The target is an acyl-CoA thioesterase from Oscillospiraceae.

Target sequence: MITSVFKLTVRGYELDSFGHVNNAVYLQYAEEAKWHFFSESKTLGVIEDLGLFPIILENKLRYMHELKMHDEVRIETTWSTKGKTLHFIHTIYNETENVKSCVVKGTIAFVDHERIMHDIPDELLQLEILQK

Starting binder: GRVEEVVIELKDGSTIRIEYDDDEGIHHVYHNPADPSAPEQSAEIELADPAQGRAQMDALRARPRAELAERFDALAERGASIDEITVLFLELAQ

Predicted structure:
């Protein structure tokens, strides 16, 4: 299992009134990490050409430690497959404080325009990161 | 443990159900589409401080029901994902 990595620095407009990253923003960080993976693996076009759309069936978030303005954030994502679903675990690290901030786990299905579930595209299954 | 919930019926016939499980300290968010052939989507949110979860449900309930319906209907009208629904819940629960 190989981990994809996405990094960012916390921005001021992402903060709540206590100066911490709003809980809702963690979902947006996770979304950025997923799009980064699909972009870097060059699979977005393949999914679109097949007439398929990734949808999140389930998302589980566990908040552990805050992120503050200008904290450096690293998101490590492990990917796996089970049947027709793609599974992810995003581990969001506060690198400035060297602690784990949040874990986001979930499942993605690939559906067509009629919302019918399809197999994971073969091009994704061939990625080294999914070969475990 | 008692599960607390808010259920929002949307104009498109779908529902959003937001539950809080006091014993586990976990929010559950469900979007049940009107079309039974479409997949249900869900999220779980485990807070660092479980006491926040009840406060969040209280904050959500304190909002006018018309505001909740309007905001979630607007999301559903745009084809919003479970993540976008969850984001709106968390923003409204502040």
């Amino acid at each position: 299992m190989i981990t994809s990595v996405f990094k960012l620095t916390v921005r001021g407009y992402e903060l709540d009134s206590f100066g911490h990253v709003n809980n809702a923003v963690y979902l947006q960080y996770a979304e950025e990490a997923k799009w980064h993976f699909f972009s870097e693996s060059k699979t977005l076009g393949v999914i679109e050409d097949l007439g398929l759309f990734p949808i999140i069936l389930e998302n589980k978030l566990r908040y552990m430690h805050e992120l503050k303005m200008h904290d450096e954030v690293r998101i490590e994502t492990t990917w796996s497959t089970k049947g027709k679903t793609l599974h992810f675990i995003h581990t969001i690290y506060n690198e400035t404080e060297n602690v784990k901030s949040c874990v986001v786990k979930g499942t993605i299905a690939f559906v067509d325009h009629e919302r019918i579930m399809h197999d994971i595209p073969d091009e994704l299954l061939q990625l080294e990161i999914l070969q475990k | 443990g008692r599960v607390e919930e808010v259920v929002i019926e949307l104009k498109d016939g779908s529902t959003i159900r937001i539950e809080y499980d006091d014993d586990e300290g976990i929010h559950h968010v469900y979007h049940n589409p009107a079309d039974p052939s479409a997949p249900e989507q869900s999220a779980e949110i485990e807070l660092a401080d479980p006491a926040q979860g009840r406060a969040q449900m209280d904050a959500l309930r304190a909002r006018p029901r018309a505001e909740l319906a309007e905001r979630f209907d607007a999301l559903a009208e745009r084809g919003a994902s479970i993540d976008e629904i969850t984001v709106l819940f968390l923003e409204l629960a502040q």

Every structure and outcome here comes from a computer prediction, and none has been confirmed by experiment.

Are A43I and L90M worth making in the binder? Its strand residue A43 rests against the target's N59, and its helix residue L90 against the target's N23 and A24.

Result: Not for binding; no real change is expected, so the starting binder remains the working design. I43 extends to the target's L27 and L61, and M90 keeps leucine's partners. The binder's A48, however, lets go of the target's Y63 and M64, which may offset any gain.

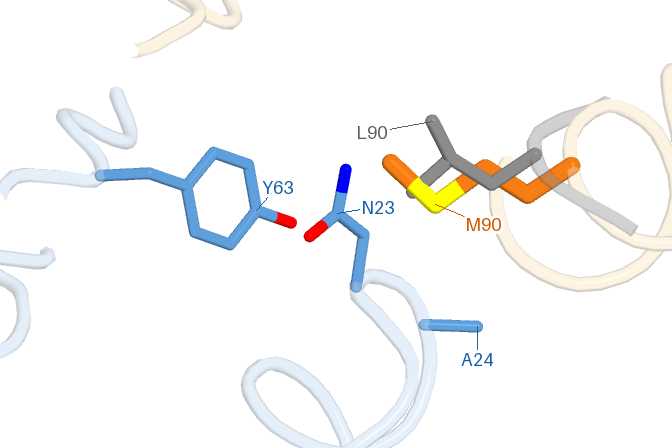
L90M near the target's N23, A24 and Y63, with the old side chain gray, the new one orange and target residues blue. In every panel, a dashed line is a polar contact in that particular model; the text goes by what most predictions agree on, which may be fewer bonds.

What is the call on A43H with E91L: keep, cut or indifferent? Binder A43 touches the target's N59, while E91 only grazes the target's A24.

Result: Cut; predicted binding is far worse. The binder can no longer be placed reliably. A histidine ring may fit poorly at 43, but either mutation could be responsible.

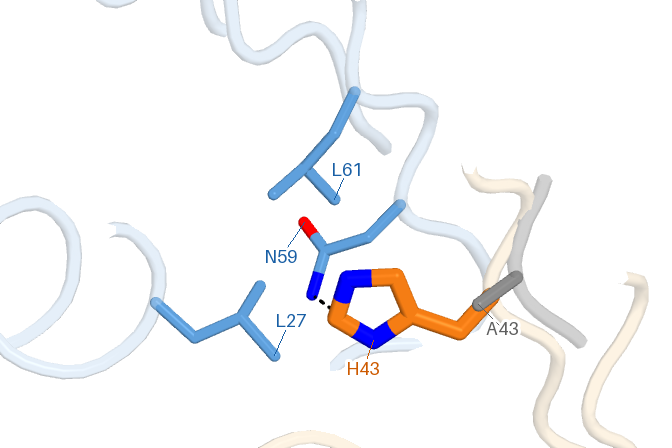
A43H with the target's L27, N59 and L61.

Is the target predicted to be bound less tightly after S42E and E46V? Binder S42 makes backbone hydrogen bonds to the target's L57 and N59. E46 does the same with target L61 and Y63, and forms a salt bridge with R62.

Result: Yes, far less tightly in the prediction, with no trustworthy arrangement of the chains. Valine cannot form the salt bridge, and a new charge at 42 might disturb the pairing of the strands.

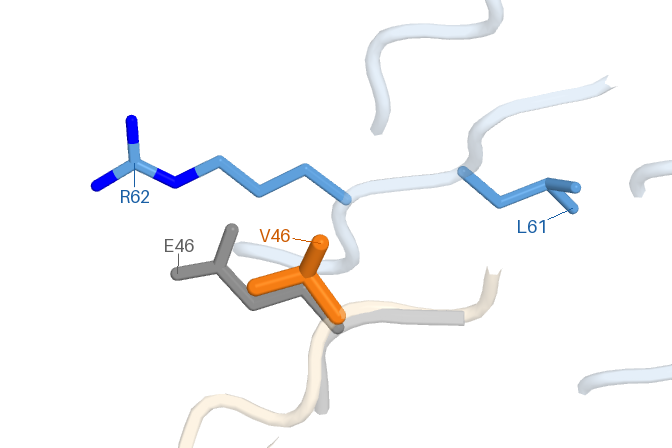
E46V laid onto the earlier pose, beside the target's L61 and R62.

Is the E44L, L90K variant predicted to be a worse binder than the working design? Binder E44 pairs its backbone with the target's N59 and L61 and lies along K60; L90 covers target N23 and A24.

Result: Yes, it is predicted to be far worse, and its position is uncertain. Losing an acid beside the target's lysine could hurt, as could bringing a charge into the spot leucine covered.

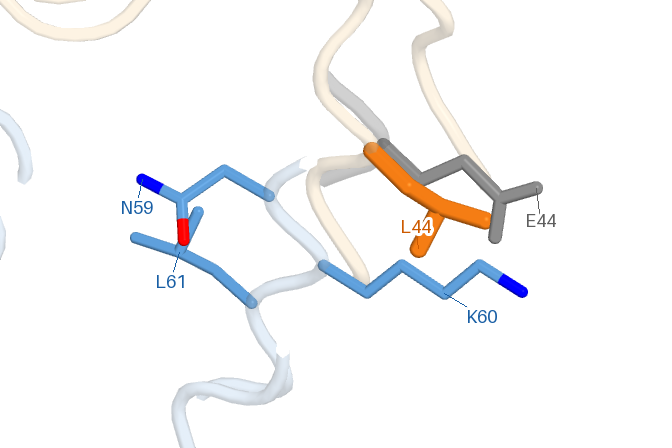
E44L laid onto the earlier pose, with the target's N59, K60 and L61.

Would E40D and A43R be worthwhile? The binder's loop residue E40 skims the target's L57, and A43 sits against target N59.

Result: Probably not; binding is predicted to fall. D40 has no lasting partner, while R43 forms a salt bridge with the target's E58 in a different binding pose. That ion pair apparently does not make up for leaving the original arrangement.

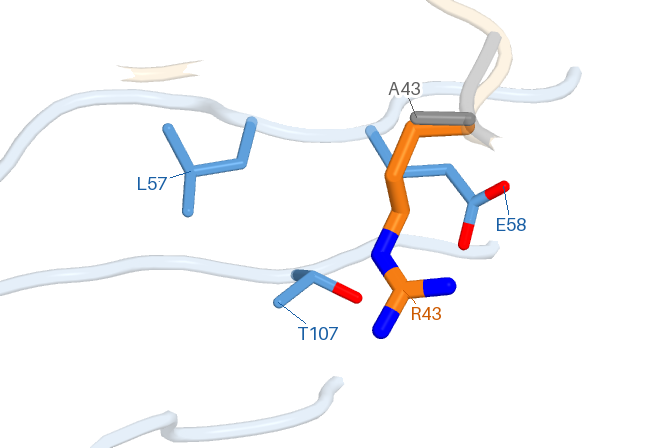
A43R with the old binder laid onto the new pose, near the target's L57, E58 and T107.

Keep, cut or indifferent for E46M with E91T? Binder E46 offers its charge to the target's R62, and E91 lies at the fringe of target A24.

Result: Cut; modelled binding drops sharply, and no dependable complex emerges. Methionine has glutamate's reach without its charge, and threonine is a poor helix former, so both may contribute.

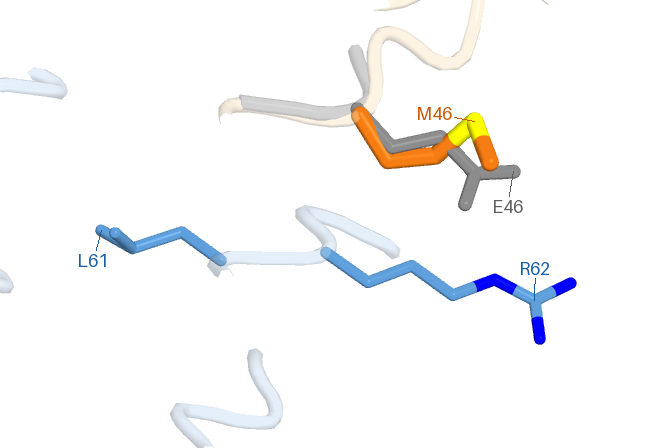
E46M laid onto the earlier pose, next to the target's L61 and R62.

Do S42L and A48F loosen the modelled hold on the target? Binder S42 pairs with the target's L57 and N59. A48, in the loop after the strand, bonds to the backbone of target Y63 and touches M64.

Result: Yes, the predicted hold is weaker. L42 preserves the pairing, and F48 still meets M64 but loses the bond to Y63. The large ring may keep this end of the binder from lying close.

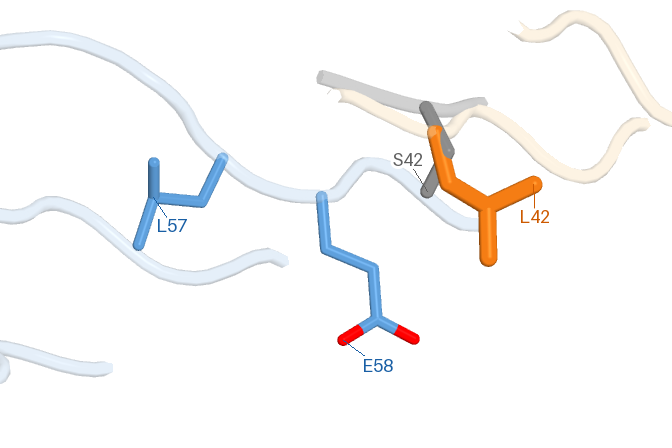
S42L beside the target's L57 and E58.

Is the E44Y, L90Y variant expected to bind worse than the working design? Binder E44 runs alongside the target's K60, and L90 meets target N23 and A24.

Result: Yes, it is computed to be worse. Y44 retains glutamate's contacts, but Y90 touches only A24. Binder A43 also parts from target N59, and A48 from Y63 and M64, suggesting that the added bulk eases the surfaces apart.

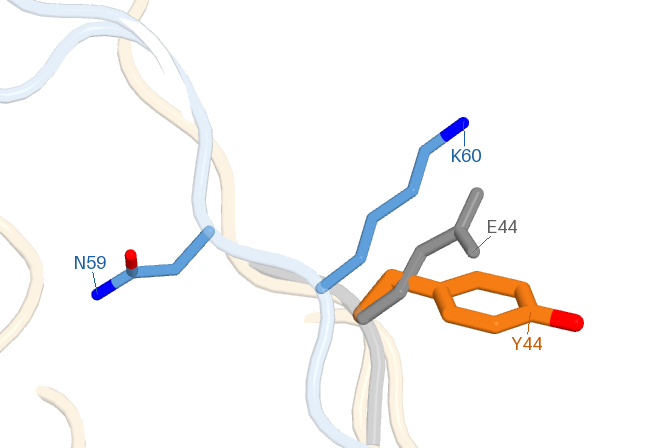
E44Y with the target's N59 and K60.

Is there anything to gain from Q41M and I45R? Binder Q41 hydrogen-bonds to the backbone of the target's I56, and I45 leans on target Y63.

Result: Probably not; a large loss of binding is predicted, with no credible placement of the binder. Methionine cannot replace the amide's hydrogen bond, and arginine puts a charge where a hydrophobic side chain met the ring. Their separate costs are unknown.

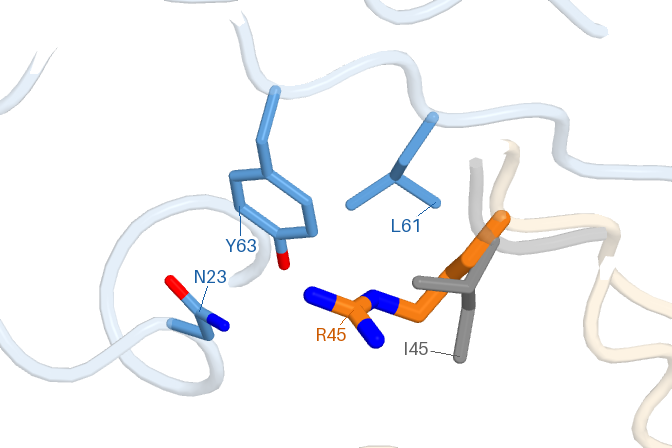
I45R laid onto the earlier pose, among the target's N23, L61 and Y63.

How should we call E44T with E46R: keep, cut or indifferent? These binder glutamates lie against the target's K60 and R62, respectively.

Result: Cut; predicted binding is much weaker, and the docking is unresolved. Both acids are gone and an arginine now stands where R62 found its partner, so charge repulsion is a plausible cause.

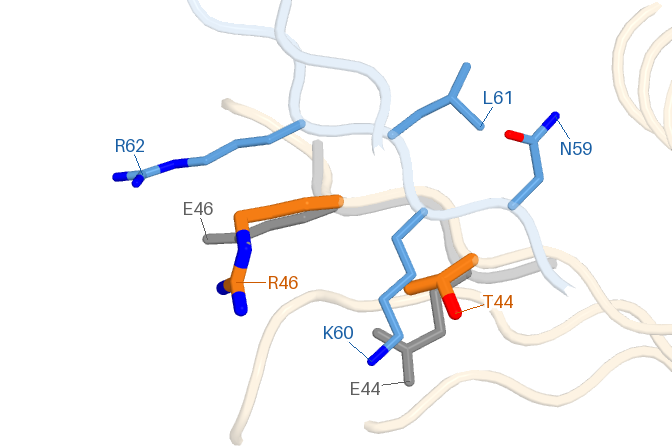
E46R and E44T laid onto the earlier pose, along the target's N59, K60, L61 and R62.

Will predicted binding be less tight with E46F and V87L? Binder E46 makes the salt bridge to the target's R62, and V87, on the helix, contacts target A24 and L27.

Result: Yes, less tight by prediction. F46 keeps the backbone pairing and lies against target L61 and R62, while L87 also reaches Q28. The extra contact seems not to repay the loss of the salt bridge and of binder A48's hold on target Y63 and M64.

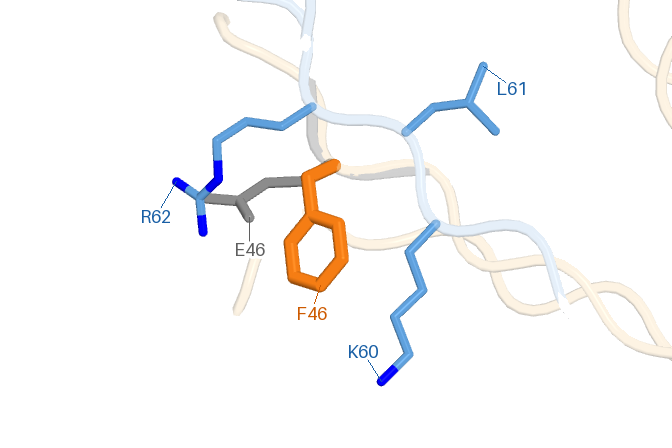
E46F near the target's K60, L61 and R62.

Does an E44V, A48V variant trail the working design in computed binding? Binder E44 flanks the target's K60, and A48 holds target Y63 and M64.

Result: Yes, the variant is predicted to bind worse. V44 maintains the pairing and the contact with K60, though without a charge. V48 touches Y63 but gives up the backbone bond and M64, again hinting that larger residues sit awkwardly here.

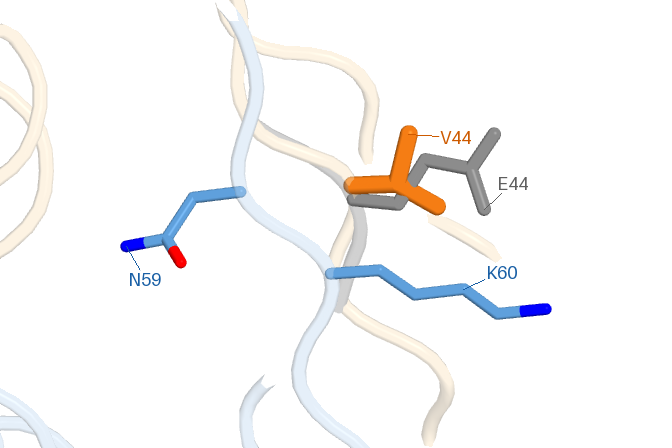
E44V alongside the target's N59 and K60.

Are E44S and E91D worth having? Binder E44 is backbone-bonded to the target's N59 and L61, while E91 just brushes target A24.

Result: Probably not; weaker binding is expected. The binder adopts another pose, in which S44 keeps N59 and K60 but loses the bond to L61, and D91 meets the target's R115. The reduced strand pairing may be the cost.

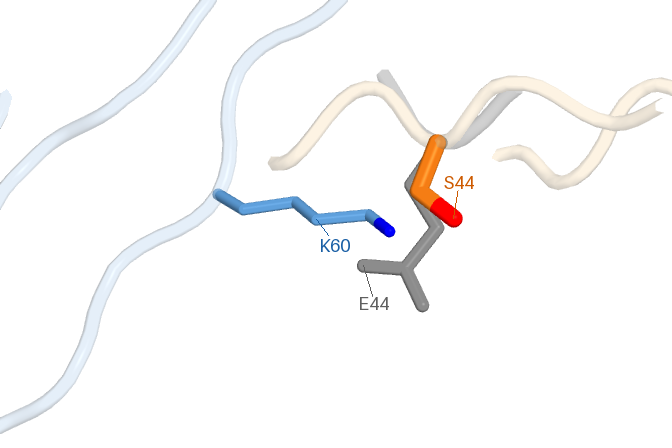
E44S with the old binder laid onto the new pose, beside the target's K60.

Do we keep, cut or shrug at S42D with A43L? Binder S42 pairs with the target's L57 and N59, and neighbouring A43 touches N59 too.

Result: Cut; computed binding falls steeply, leaving no reliable structure of the complex. As with S42E, an acid at 42 might clash with the target's nearby E58, although leucine's shape at 43 could also matter.

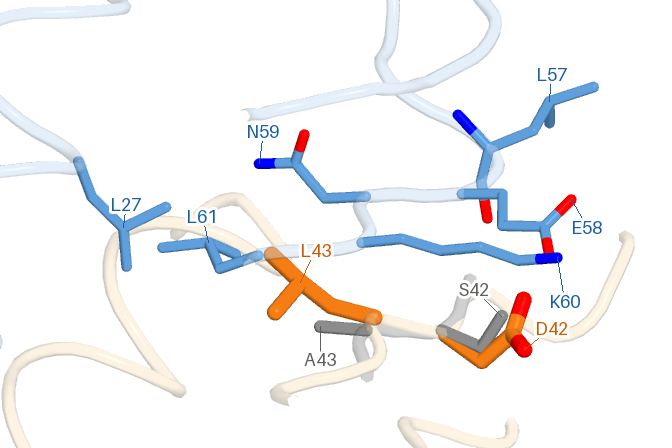
A43L and S42D laid onto the earlier pose, with the target's L27, L57, E58, N59, K60 and L61.

Is the target expected to be held less tightly after A43S and E91Q? Binder A43 lies against the target's N59, and E91 makes glancing contact with target A24.

Result: No, more tightly according to the prediction, and this becomes the working design. S43 only brushes N59, Q91 skims target A24 and Q28, and binder A48 loses Y63 and M64. These contacts do not explain the gain, and neither mutation can be credited alone.

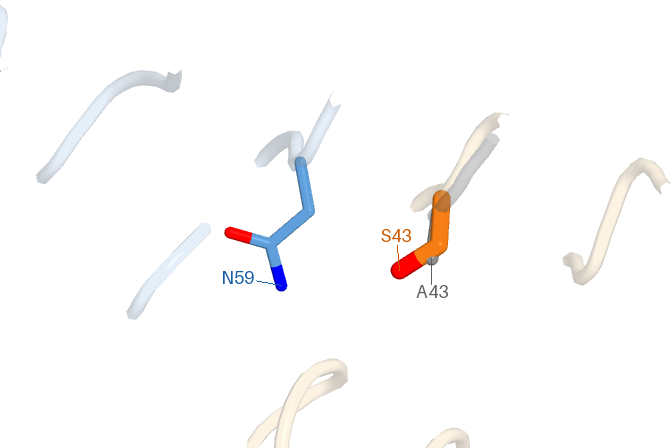
A43S next to the target's N59.

Is a G79F, S81D variant worse than this new working design in modelled binding? In the loop before the binder's contact helix, G79 hydrogen-bonds through its backbone to the target's R115, and S81 touches target I55.

Result: No, it is predicted to be better, and both mutations carry forward. F79 lies against R115, while D81 contacts I55 and I56 and hydrogen-bonds to the I56 backbone. Binder I82 gains target L57, and A48 recovers Y63 and M64. Aromatic rings often sit well against arginine, and aspartate readily accepts backbone hydrogen bonds, so together they may anchor the loop.

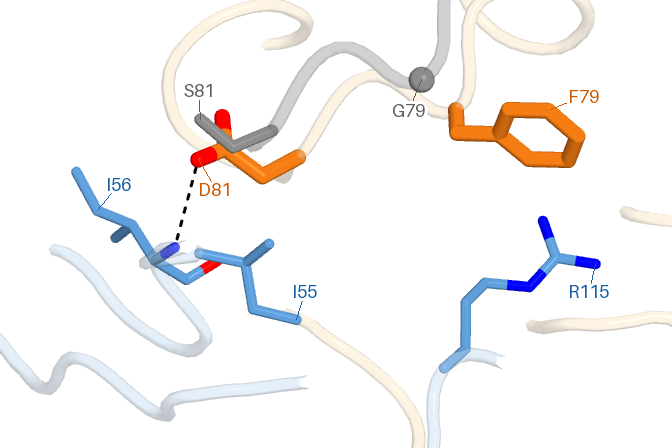
S81D and G79F with the target's I55, I56 and R115.

Is it worth adding S43G and D83N? Binder S43 lightly touches the target's N59. D83 contacts target I56 and hydrogen-bonds to N59, but sits near the like-charged E31.

Result: Not for binding; the prediction is about level, and the working design stands. G43 still grazes N59. N83 keeps I56 and removes the repulsion but loses the hydrogen bond, so the effects may cancel.

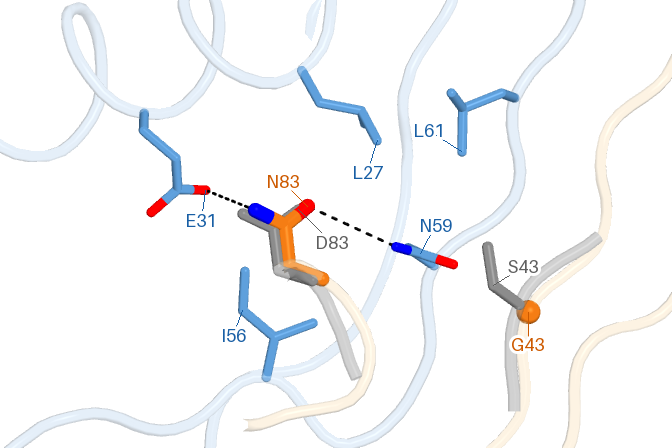
D83N and S43G amid the target's L27, E31, I56, N59 and L61.

Keep, cut or indifferent on L47W with L60V? The binder's loop residue L47 scarcely reaches the target's N23 and Y63, and L60, in the binder's first helix, has no regular contact with the target.

Result: Keep; predicted binding improves, and both join the working design. W47 settles against Y63, while V60 stays out of contact. Binder S43 and T86 gain hydrogen bonds to target N59, I82 pairs with the backbone of target I56, and D83 is no longer close to target E31. The aromatic contact is an appealing explanation, but V60 could be helping through the binder's fold.

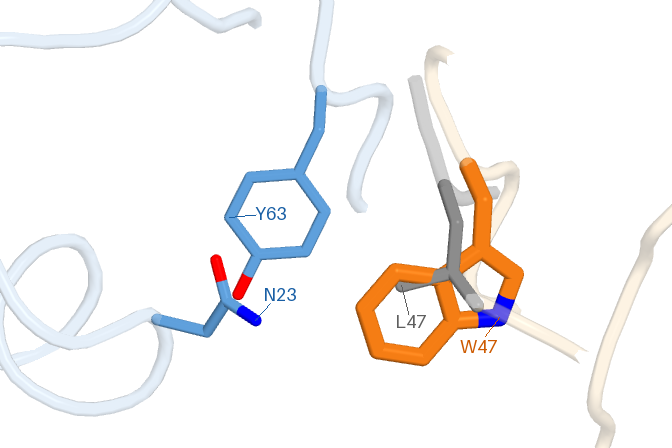
L47W near the target's N23 and Y63.

Will E44H and E46S weaken the computed grip on the target? Binder E44 lies along the target's K60 and E46 forms the salt bridge with R62, and both pair with the target's backbone.

Result: No, the predicted grip is about equal, and the working design is unchanged. The pairing survives, H44 still meets K60, and S46 hydrogen-bonds to R62, though binder A48 loses some contact with target Y63. The acids are thus dispensable here, perhaps because polar replacements suffice or because the interface is now better supported elsewhere.

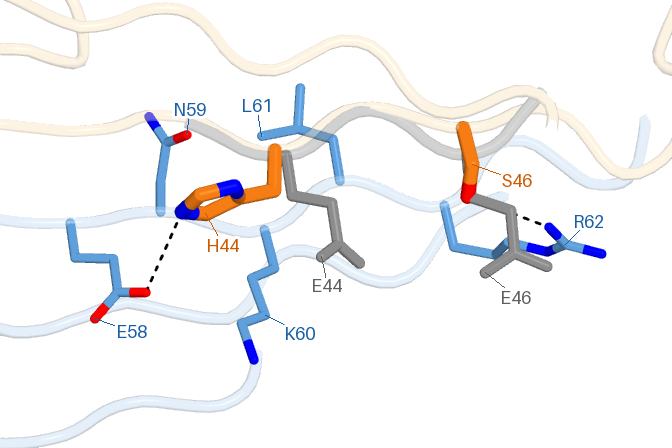
E44H and E46S along the target's E58, N59, K60, L61 and R62.

The best design overall comes from the L47W, L60V step and also carries A43S, E91Q, G79F and S81D. It is predicted to bind far better than the start, with a confidently modelled interface.

Final binder: GRVEEVVIELKDGSTIRIEYDDDEGIHHVYHNPADPSAPEQSSEIEWADPAQGRAQMDAVRARPRAELAERFDALAERFADIDEITVLFLQLAQ

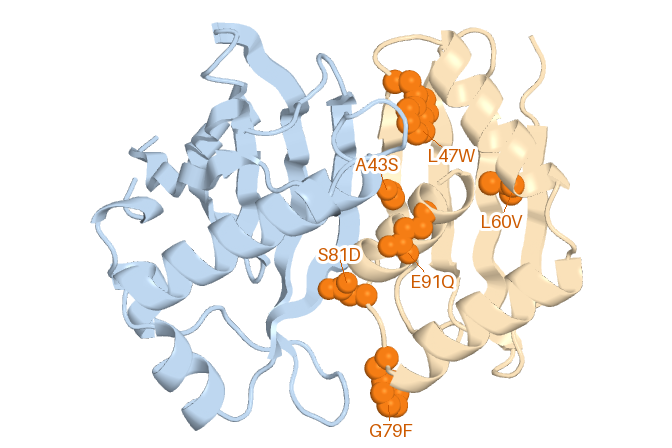
The whole final complex, with the target pale blue, the binder pale orange and side chains that differ from the start as orange spheres.

What does this target want from a binder? The predictions favor a strand whose backbone at 42, 44 and 46, continuing into 48, pairs with the target from L57 to Y63. They favor serine at 42, a small residue such as serine at 43 near target N59, and alanine at 48. Glutamates at 44 and 46 suit the target's K60 and R62, although histidine and serine serve about as well in the improved design. Target Y63 appears to welcome hydrophobic and aromatic company from binder I45 and W47.

In the binder's other contact region, the predictions favor an aromatic residue at 79 against target R115, with aspartate at 81 and isoleucine at 82 engaging target I56. D83 and T86 offer hydrogen bonds to target N59, V87 covers target L27, and leucine or methionine at 90 covers N23 and A24. Glutamine is the favored choice at 91.

The predictions argue against acids at 42, hydrophobic replacements at 44 or 46, arginine at 43, 45 or 46, larger residues at 48, and lysine or tyrosine at 90. Because every mutation came with a partner, these preferences are inferences about individual positions.